Antibody Fv variants against a DUF2283 domain-containing protein

The target is a DUF2283 domain-containing protein from Bacillota, and the sequence used here may be a single domain of it. The site spans several strands, a short stretch of helix and the adjoining loops, with exposed aromatic side chains bordered by charged ones.

Target sequence: MIIVEKNEGVKINYSVDGTKLTLNDEMTLDLGKYERDFPVHIDICTNKFGFLSFGLSEKYVAQIDIPAREYQEVQNGTDEEGNPKIEMVPVAFDMDKVKLTLWSLEG

Starting antibody Fv: VH: QVQLVQSGAEVKKPGSSVKVSCKASGGSFIDYGMHWVRQAPGQGLEWMGIIIPAYGAVYYNQRFKGRVTITADESTSTAYMELSSLRSEDTAVYYCARQRSPDPSRYIPAVWGQGTLVTVSS VL: DIVMTQTPLSLSVTPGQPASISCRSSQSIEMDYGTNYLHWYLQKPGQSPQLLIYEGSNRFSGVPDRFSGSGSGTDFTLKISRVEAEDVGVYYCMQSAPTPPTFGQGTKLEIK

Folding the sequences together gives this model.
Amino acid sequence: MIIVEKNEGVKINYSVDGTKLTLNDEMTLDLGKYERDFPVHIDICTNKFGFLSFGLSEKYVAQIDIPAREYQEVQNGTDEEGNPKIEMVPVAFDMDKVKLTLWSLEG
Amino acid sequence: QVQLVQSGAEVKKPGSSVKVSCKASGGSFIDYGMHWVRQAPGQGLEWMGIIIPAYGAVYYNQRFKGRVTITADESTSTAYMELSSLRSEDTAVYYCARQRSPDPSRYIPAVWGQGTLVTVSS
Amino acid sequence: DIVMTQTPLSLSVTPGQPASISCRSSQSIEMDYGTNYLHWYLQKPGQSPQLLIYEGSNRFSGVPDRFSGSGSGTDFTLKISRVEAEDVGVYYCMQSAPTPPTFGQGTKLEIK
């Protein structure tokens, strides 16, 4: 996972277990389930009471950027005429390509 | 119009687990949060947690720390709530409820399932 | 946890008369944008809860206009302008400001 700190200050606590990101020991996201055929951007915000939410709220806490799913060509047998059958197979999700941007909790 | 249909009533022994299902039909599943709320006999309502399938996000009431697991199967439009290490105090009707809107910042249970009675007795 | 306190716990209302139910939070639940994280539910006898009012004052789809919500900060009120027989049940307020969301203890409304 690529970690980017947007500004100076204390950031939200987080932990990573496989494809799962947990924020503040209370909100868990399975980032492997979010991969799409297009880039995915997730905003994590908080209200003034500290309740984490998705999308725009009072202030940013974290942002997650997941690259578009990649495909590769593989041969899946041959047809009756002996020509290769080409199939587009998804490349496995790679947590190391996911970017986590952290914002200061102060201010 | 979304409808939520839950699995049938269950009788469980202390120390066991229960897994309640909640199938959505007639509306979007993946874009809406699914809440779980329970009601002990003659008592009020207690929020247990939410899953937001589009984000794979789960948010638990810490009161159930380590005992509750909420999941979703997008292919069947079904949410699940599993409660482990059951006690007699866990005897309740368990409800699923779909969020009012797909806005993932607004935690408002709106459309409710019929409820599932779980009885824990020795 | 935020404690939600409802008053009265029970009320008996003659059909056609108004009813008022109060809900108080142990701390303010108002957002900076003026949104109140306070919702009202009705649980009719033998039924699941149903959403009546969300975010302080917005009626949910299909809810009659005789139901209204008001208040802000810590003090919220559900009003029924003219009670009908179908309004019998237990009314709950719910806050969704800090985690965990919490419900009031309920107000039982009966027809008398």

Residues are numbered sequentially along each chain, not by an antibody numbering scheme. All structures and outcomes here are computed predictions, plausible but unverified by experiment.

In the starting model, heavy-chain CDR-H2 pairs its backbone with target Thr28 and Asp30 and lies against target Tyr34 and Phe54. CDR-H3 and light-chain CDR-L3 meet at target Phe51, CDR-L3 also covers target Phe49, and CDR-L1 reaches target Lys48 and Glu58. Each design is built on and compared with the template, meaning the best design so far, initially the starting Fv.

Light-chain Asp32Arg, in CDR-L1, ranks worse than the template. The aspartate forms a salt bridge with target Lys48, although it also sits near the like charge of target Glu58. With arginine, the complex cannot be placed reliably. Putting a positive charge beside the lysine probably costs more than relieving the repulsion from the glutamate returns.

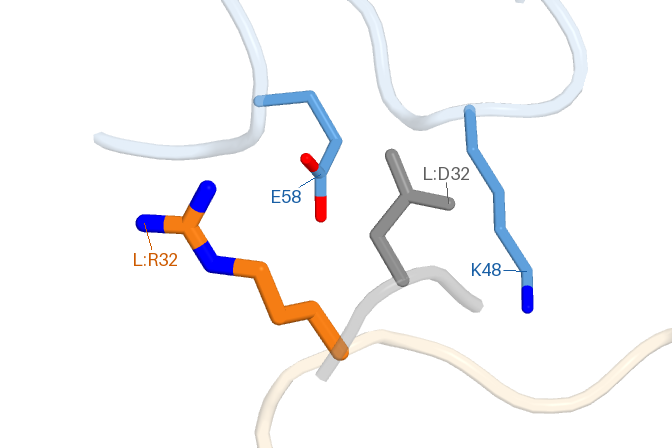
Light-chain Asp32Arg beside target Lys48 and Glu58, with the old side chain in gray, the new one in orange and target residues in blue. Throughout, dashed lines are the polar contacts of just the one model drawn; the text counts only contacts that most of the models share.

Light-chain Glu30Tyr, in the same loop, scores below the template. Glu30 hydrogen-bonds to target Lys48 through its backbone, and the variant has no dependable binding geometry. Tyrosine could in principle make the same bond, so the cause may be its bulk or the loss of negative charge near the lysine.

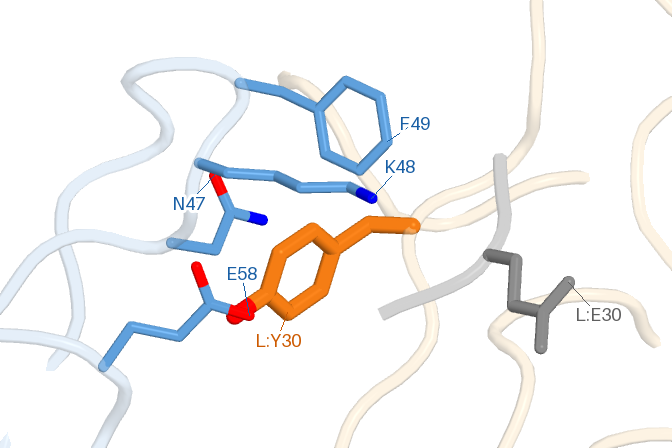
Light-chain Glu30Tyr laid onto the template's pose, with target Asn47, Lys48, Phe49 and Glu58.

With light-chain Pro101Trp, the design ranks worse. This CDR-L3 proline rests against target Phe51, and the model settles on no clear arrangement once it is replaced. Tryptophan is much larger and lacks proline's constraint on the backbone, so it may crowd the phenylalanine or reshape the loop.

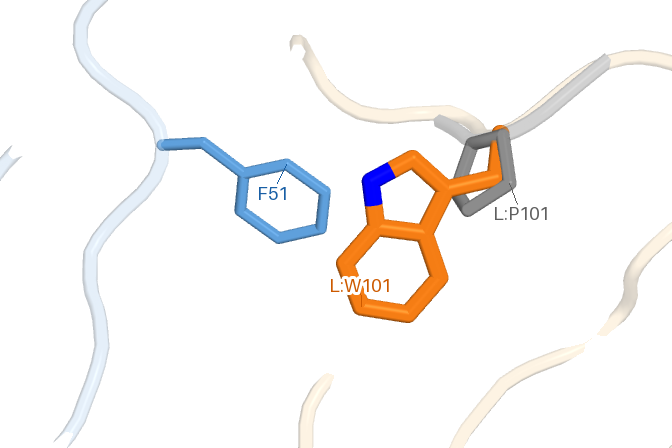
Light-chain Pro101Trp superimposed on the template's pose, next to target Phe51.

Heavy-chain Tyr55Phe, in CDR-H2, scores below the template. The tyrosine lies against target Tyr34 and Phe54, and its backbone hydrogen-bonds to Tyr34. Phenylalanine keeps both ring and backbone, yet the variant's placement is uncertain. The hydroxyl seems to matter, though the contacts do not show why.

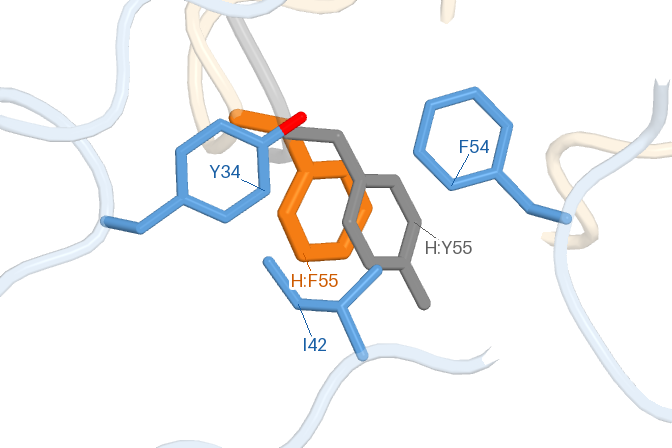
Heavy-chain Tyr55Phe with target Tyr34, Ile42 and Phe54.

Light-chain Glu30Trp ranks worse than the template. The backbone hydrogen bond to target Lys48 cannot be assessed in the variant, which yields no trustworthy complex. Together with the tyrosine result, this suggests that a large neutral ring is a poor substitute for the acid here.

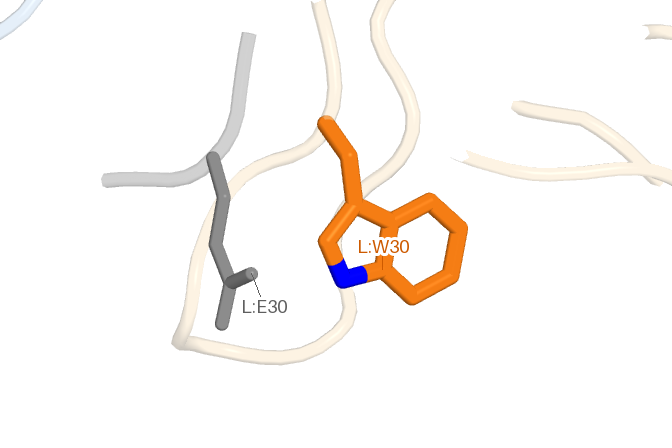
Light-chain Glu30Trp, with no target residue near enough to be drawn.

The design carrying heavy-chain Tyr59Phe scores below the template. This CDR-H2 tyrosine touches target Glu26, Met27, Phe51 and Leu52, and hydrogen-bonds to Glu26 and the backbone of Leu52. The variant does not dock convincingly. Phenylalanine has no hydroxyl to make those bonds, which likely anchor the ring among its neighbors.

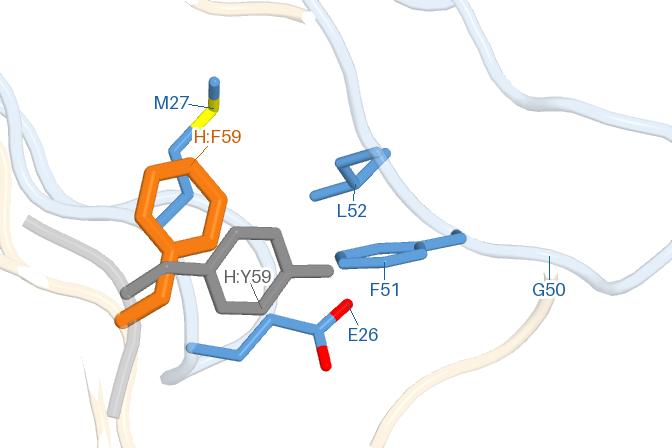
Heavy-chain Tyr59Phe among target Glu26, Met27, Phe51 and Leu52.

Heavy-chain Gly56Tyr, also in CDR-H2, ranks far better and becomes the template. Glycine offers only backbone hydrogen bonds, to target Asp30 and Tyr34. Tyrosine keeps the pairing with Asp30 and trades the other bond for packing against target Lys33 and Tyr34. Elsewhere in the heavy chain, the Ala54 backbone now bonds to target Tyr34, Ala57 reaches target Leu29, and Gln62 bonds to the backbone of target Asn24. The gain plausibly comes from covering helix surface that glycine leaves bare while preserving the backbone pairing.

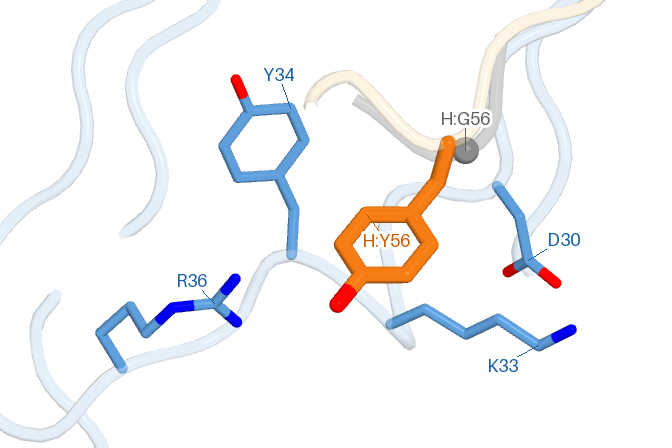
Heavy-chain Gly56Tyr with target Asp30, Lys33, Tyr34 and Arg36.

Heavy-chain Ala57Tyr scores far below this new template. The alanine's methyl group tucks against target Leu29 and Phe54, whereas the tyrosine variant finds no reliable fit. Both flanking residues pair with the target's backbone, so a large ring here probably forces the chains apart.

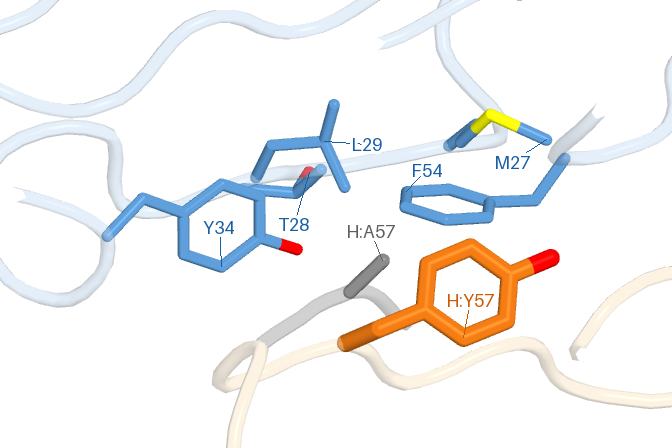
Heavy-chain Ala57Tyr with target Met27, Thr28, Leu29, Tyr34 and Phe54.

Light-chain Ile29Val, in CDR-L1, ranks worse. Either side chain only grazes target Phe49, so the contacts leave the result unexplained. The extra carbon of isoleucine may help support the loop from within.

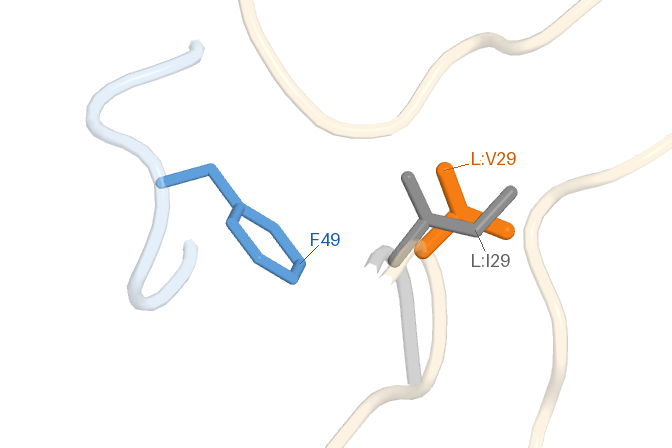
Light-chain Ile29Val near target Phe49.

Light-chain Met31Asp scores above the template and is carried forward alongside heavy-chain Gly56Tyr. Methionine lies against target Asn47, Phe49 and Glu58, while aspartate lies against target Lys48, with Glu58 an unfavorable like charge nearby. Light-chain Tyr37 gains contact with target Phe49, but light-chain Glu30 loses its backbone bond to Lys48 and heavy-chain Tyr107 loses contact with target Ser53. Attraction to the lysine and the new aromatic packing may outweigh these costs, although the new aspartate forms no modelled salt bridge.

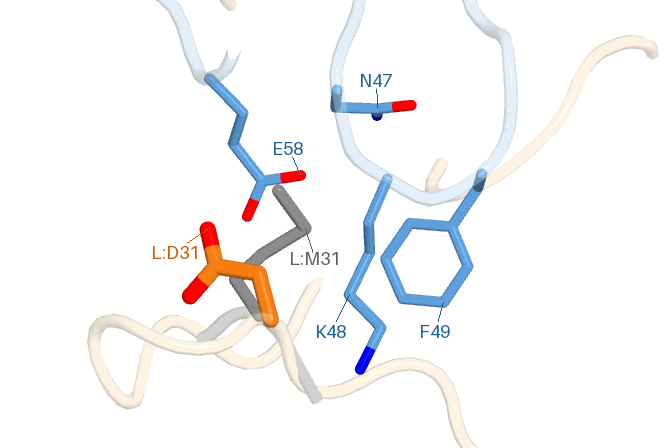
Light-chain Met31Asp with target Asn47, Lys48, Phe49 and Glu58.

With heavy-chain Tyr55Leu, the design ranks far worse. In the template, the tyrosine contacts both target Tyr34 and Phe54. Leucine retains Phe54 and makes a backbone hydrogen bond to Tyr34, but no longer packs against it. Heavy-chain Ile52 also leaves target Phe54, heavy-chain Ala54 loses its bond to target Tyr34, and light-chain Asp31 shifts from target Lys48 to Phe49. A branched aliphatic group probably fits this aromatic patch less well, and the earlier phenylalanine result suggests that a ring alone is also insufficient.

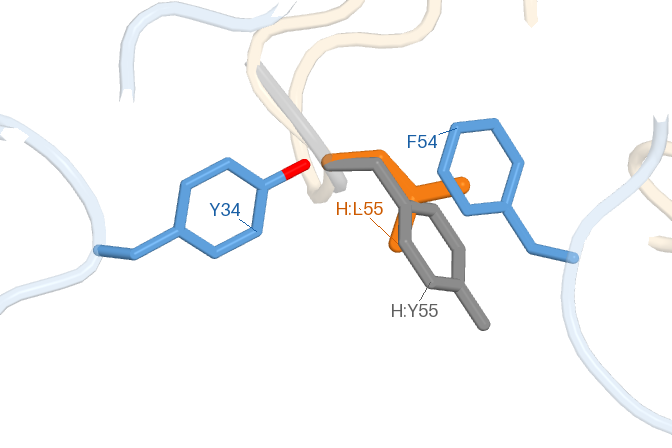
Heavy-chain Tyr55Leu beside target Tyr34 and Phe54.

Light-chain Glu30Asp scores about level with the template and is not kept. Glutamate at this stage only brushes target Lys48 and Phe49, and aspartate restores the backbone bond to Lys48. Heavy-chain Lys65 gains contact with target Asp25, while light-chain Asp31 loses contact with target Lys48. Either acid appears acceptable where the aromatic residues are not, though these variants do not separate charge from size.

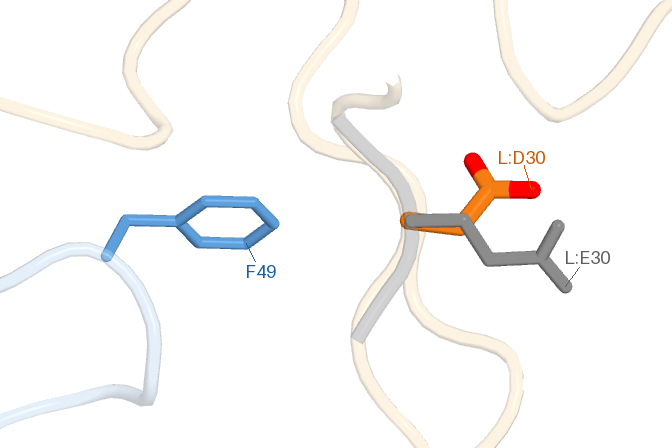
Light-chain Glu30Asp near target Phe49.

Heavy-chain Tyr107Phe, in CDR-H3, ranks far better and joins the template. Tyrosine rests on target Phe51 and hydrogen-bonds to the backbone of target Leu52, and phenylalanine keeps only the ring contact. In the light chain, Glu30 regains its backbone bond to target Lys48 and Asp31 meets target Phe49. In the heavy chain, Tyr55 takes over from Ala54 the backbone bond to target Tyr34 but stops packing against that residue, and Ile52 loses target Phe54. These exchanges do not clearly account for so large a gain. Possibly the hydroxyl costs more to bury than its bond repays, or its removal lets the loops settle differently.

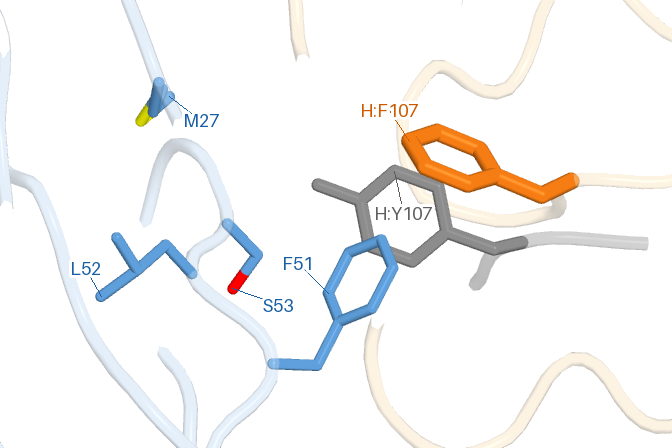
Heavy-chain Tyr107Phe with target Met27, Phe51, Leu52 and Ser53.

Heavy-chain Ala57Gly scores far below the template. Alanine presses against target Phe54, whereas glycine hardly reaches target Thr28, Leu29 or Phe54. Heavy-chain Tyr59 picks up contact with Phe54, apparently without compensating. Removing the methyl likely leaves a gap and loosens the backbone. Since tyrosine also ranks far worse here, the space seems sized for a small side chain.

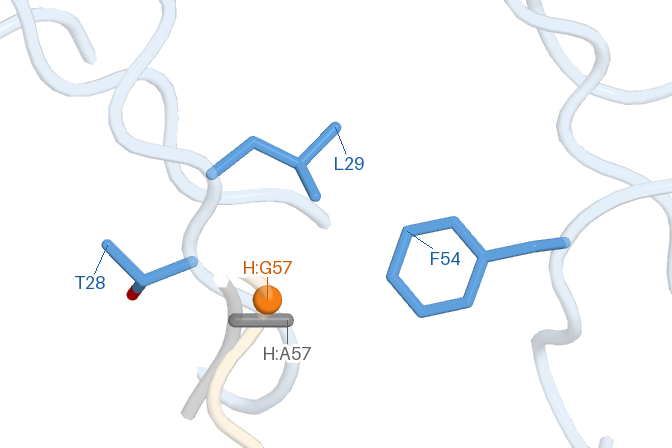
Heavy-chain Ala57Gly with target Thr28, Leu29 and Phe54.

The best design of the series combines heavy-chain Gly56Tyr, light-chain Met31Asp and heavy-chain Tyr107Phe. It ranks far better than the starting Fv, and its interface is predicted with confidence.

Final sequence: VH: QVQLVQSGAEVKKPGSSVKVSCKASGGSFIDYGMHWVRQAPGQGLEWMGIIIPAYYAVYYNQRFKGRVTITADESTSTAYMELSSLRSEDTAVYYCARQRSPDPSRFIPAVWGQGTLVTVSS VL: DIVMTQTPLSLSVTPGQPASISCRSSQSIEDDYGTNYLHWYLQKPGQSPQLLIYEGSNRFSGVPDRFSGSGSGTDFTLKISRVEAEDVGVYYCMQSAPTPPTFGQGTKLEIK

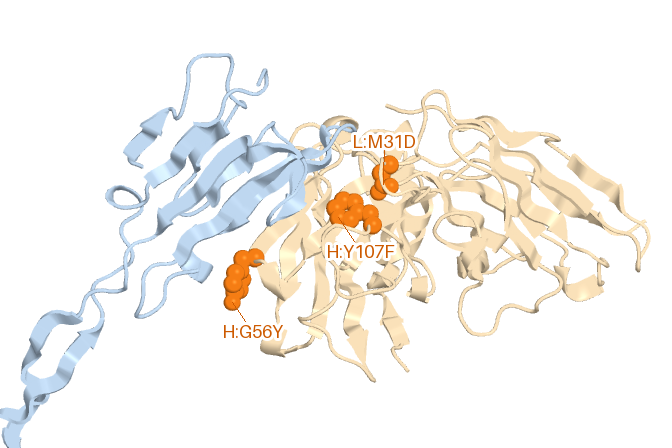
The whole final complex, with the target in pale blue, the binder in pale orange and the side chains that differ from the start as orange spheres.

Against this target, the predictions favor a heavy-chain segment that pairs backbone to backbone with the site, with Tyr56, Val58 and Tyr60 facing target Asp30, Thr28 and Glu26 respectively. Along that segment they favor tyrosine at 56 to cover target Lys33 and Tyr34, tyrosine at 55 and a small alanine at 57 against target Phe54, and tyrosine at 59 to contact target Met27 and bond to the backbone of target Leu52. At heavy-chain 107 they prefer phenylalanine against target Phe51, so the value of a hydroxyl has to be judged position by position.

In the light chain, the predictions favor an acidic CDR-L1 near target Lys48, with glutamate or aspartate at 30, aspartate at 31 and a salt-bridging aspartate at 32. Light-chain Tyr37, Ala97 and Pro98 surround target Phe49 in the final model, though these positions are not varied. The light-chain changes to avoid are large aromatics at 30, arginine at 32, valine for Ile29 and tryptophan for Pro101. In the heavy chain, the predictions count against removing the hydroxyl at 55 or 59, and most strongly against leucine at 55 and either glycine or a bulky ring at 57.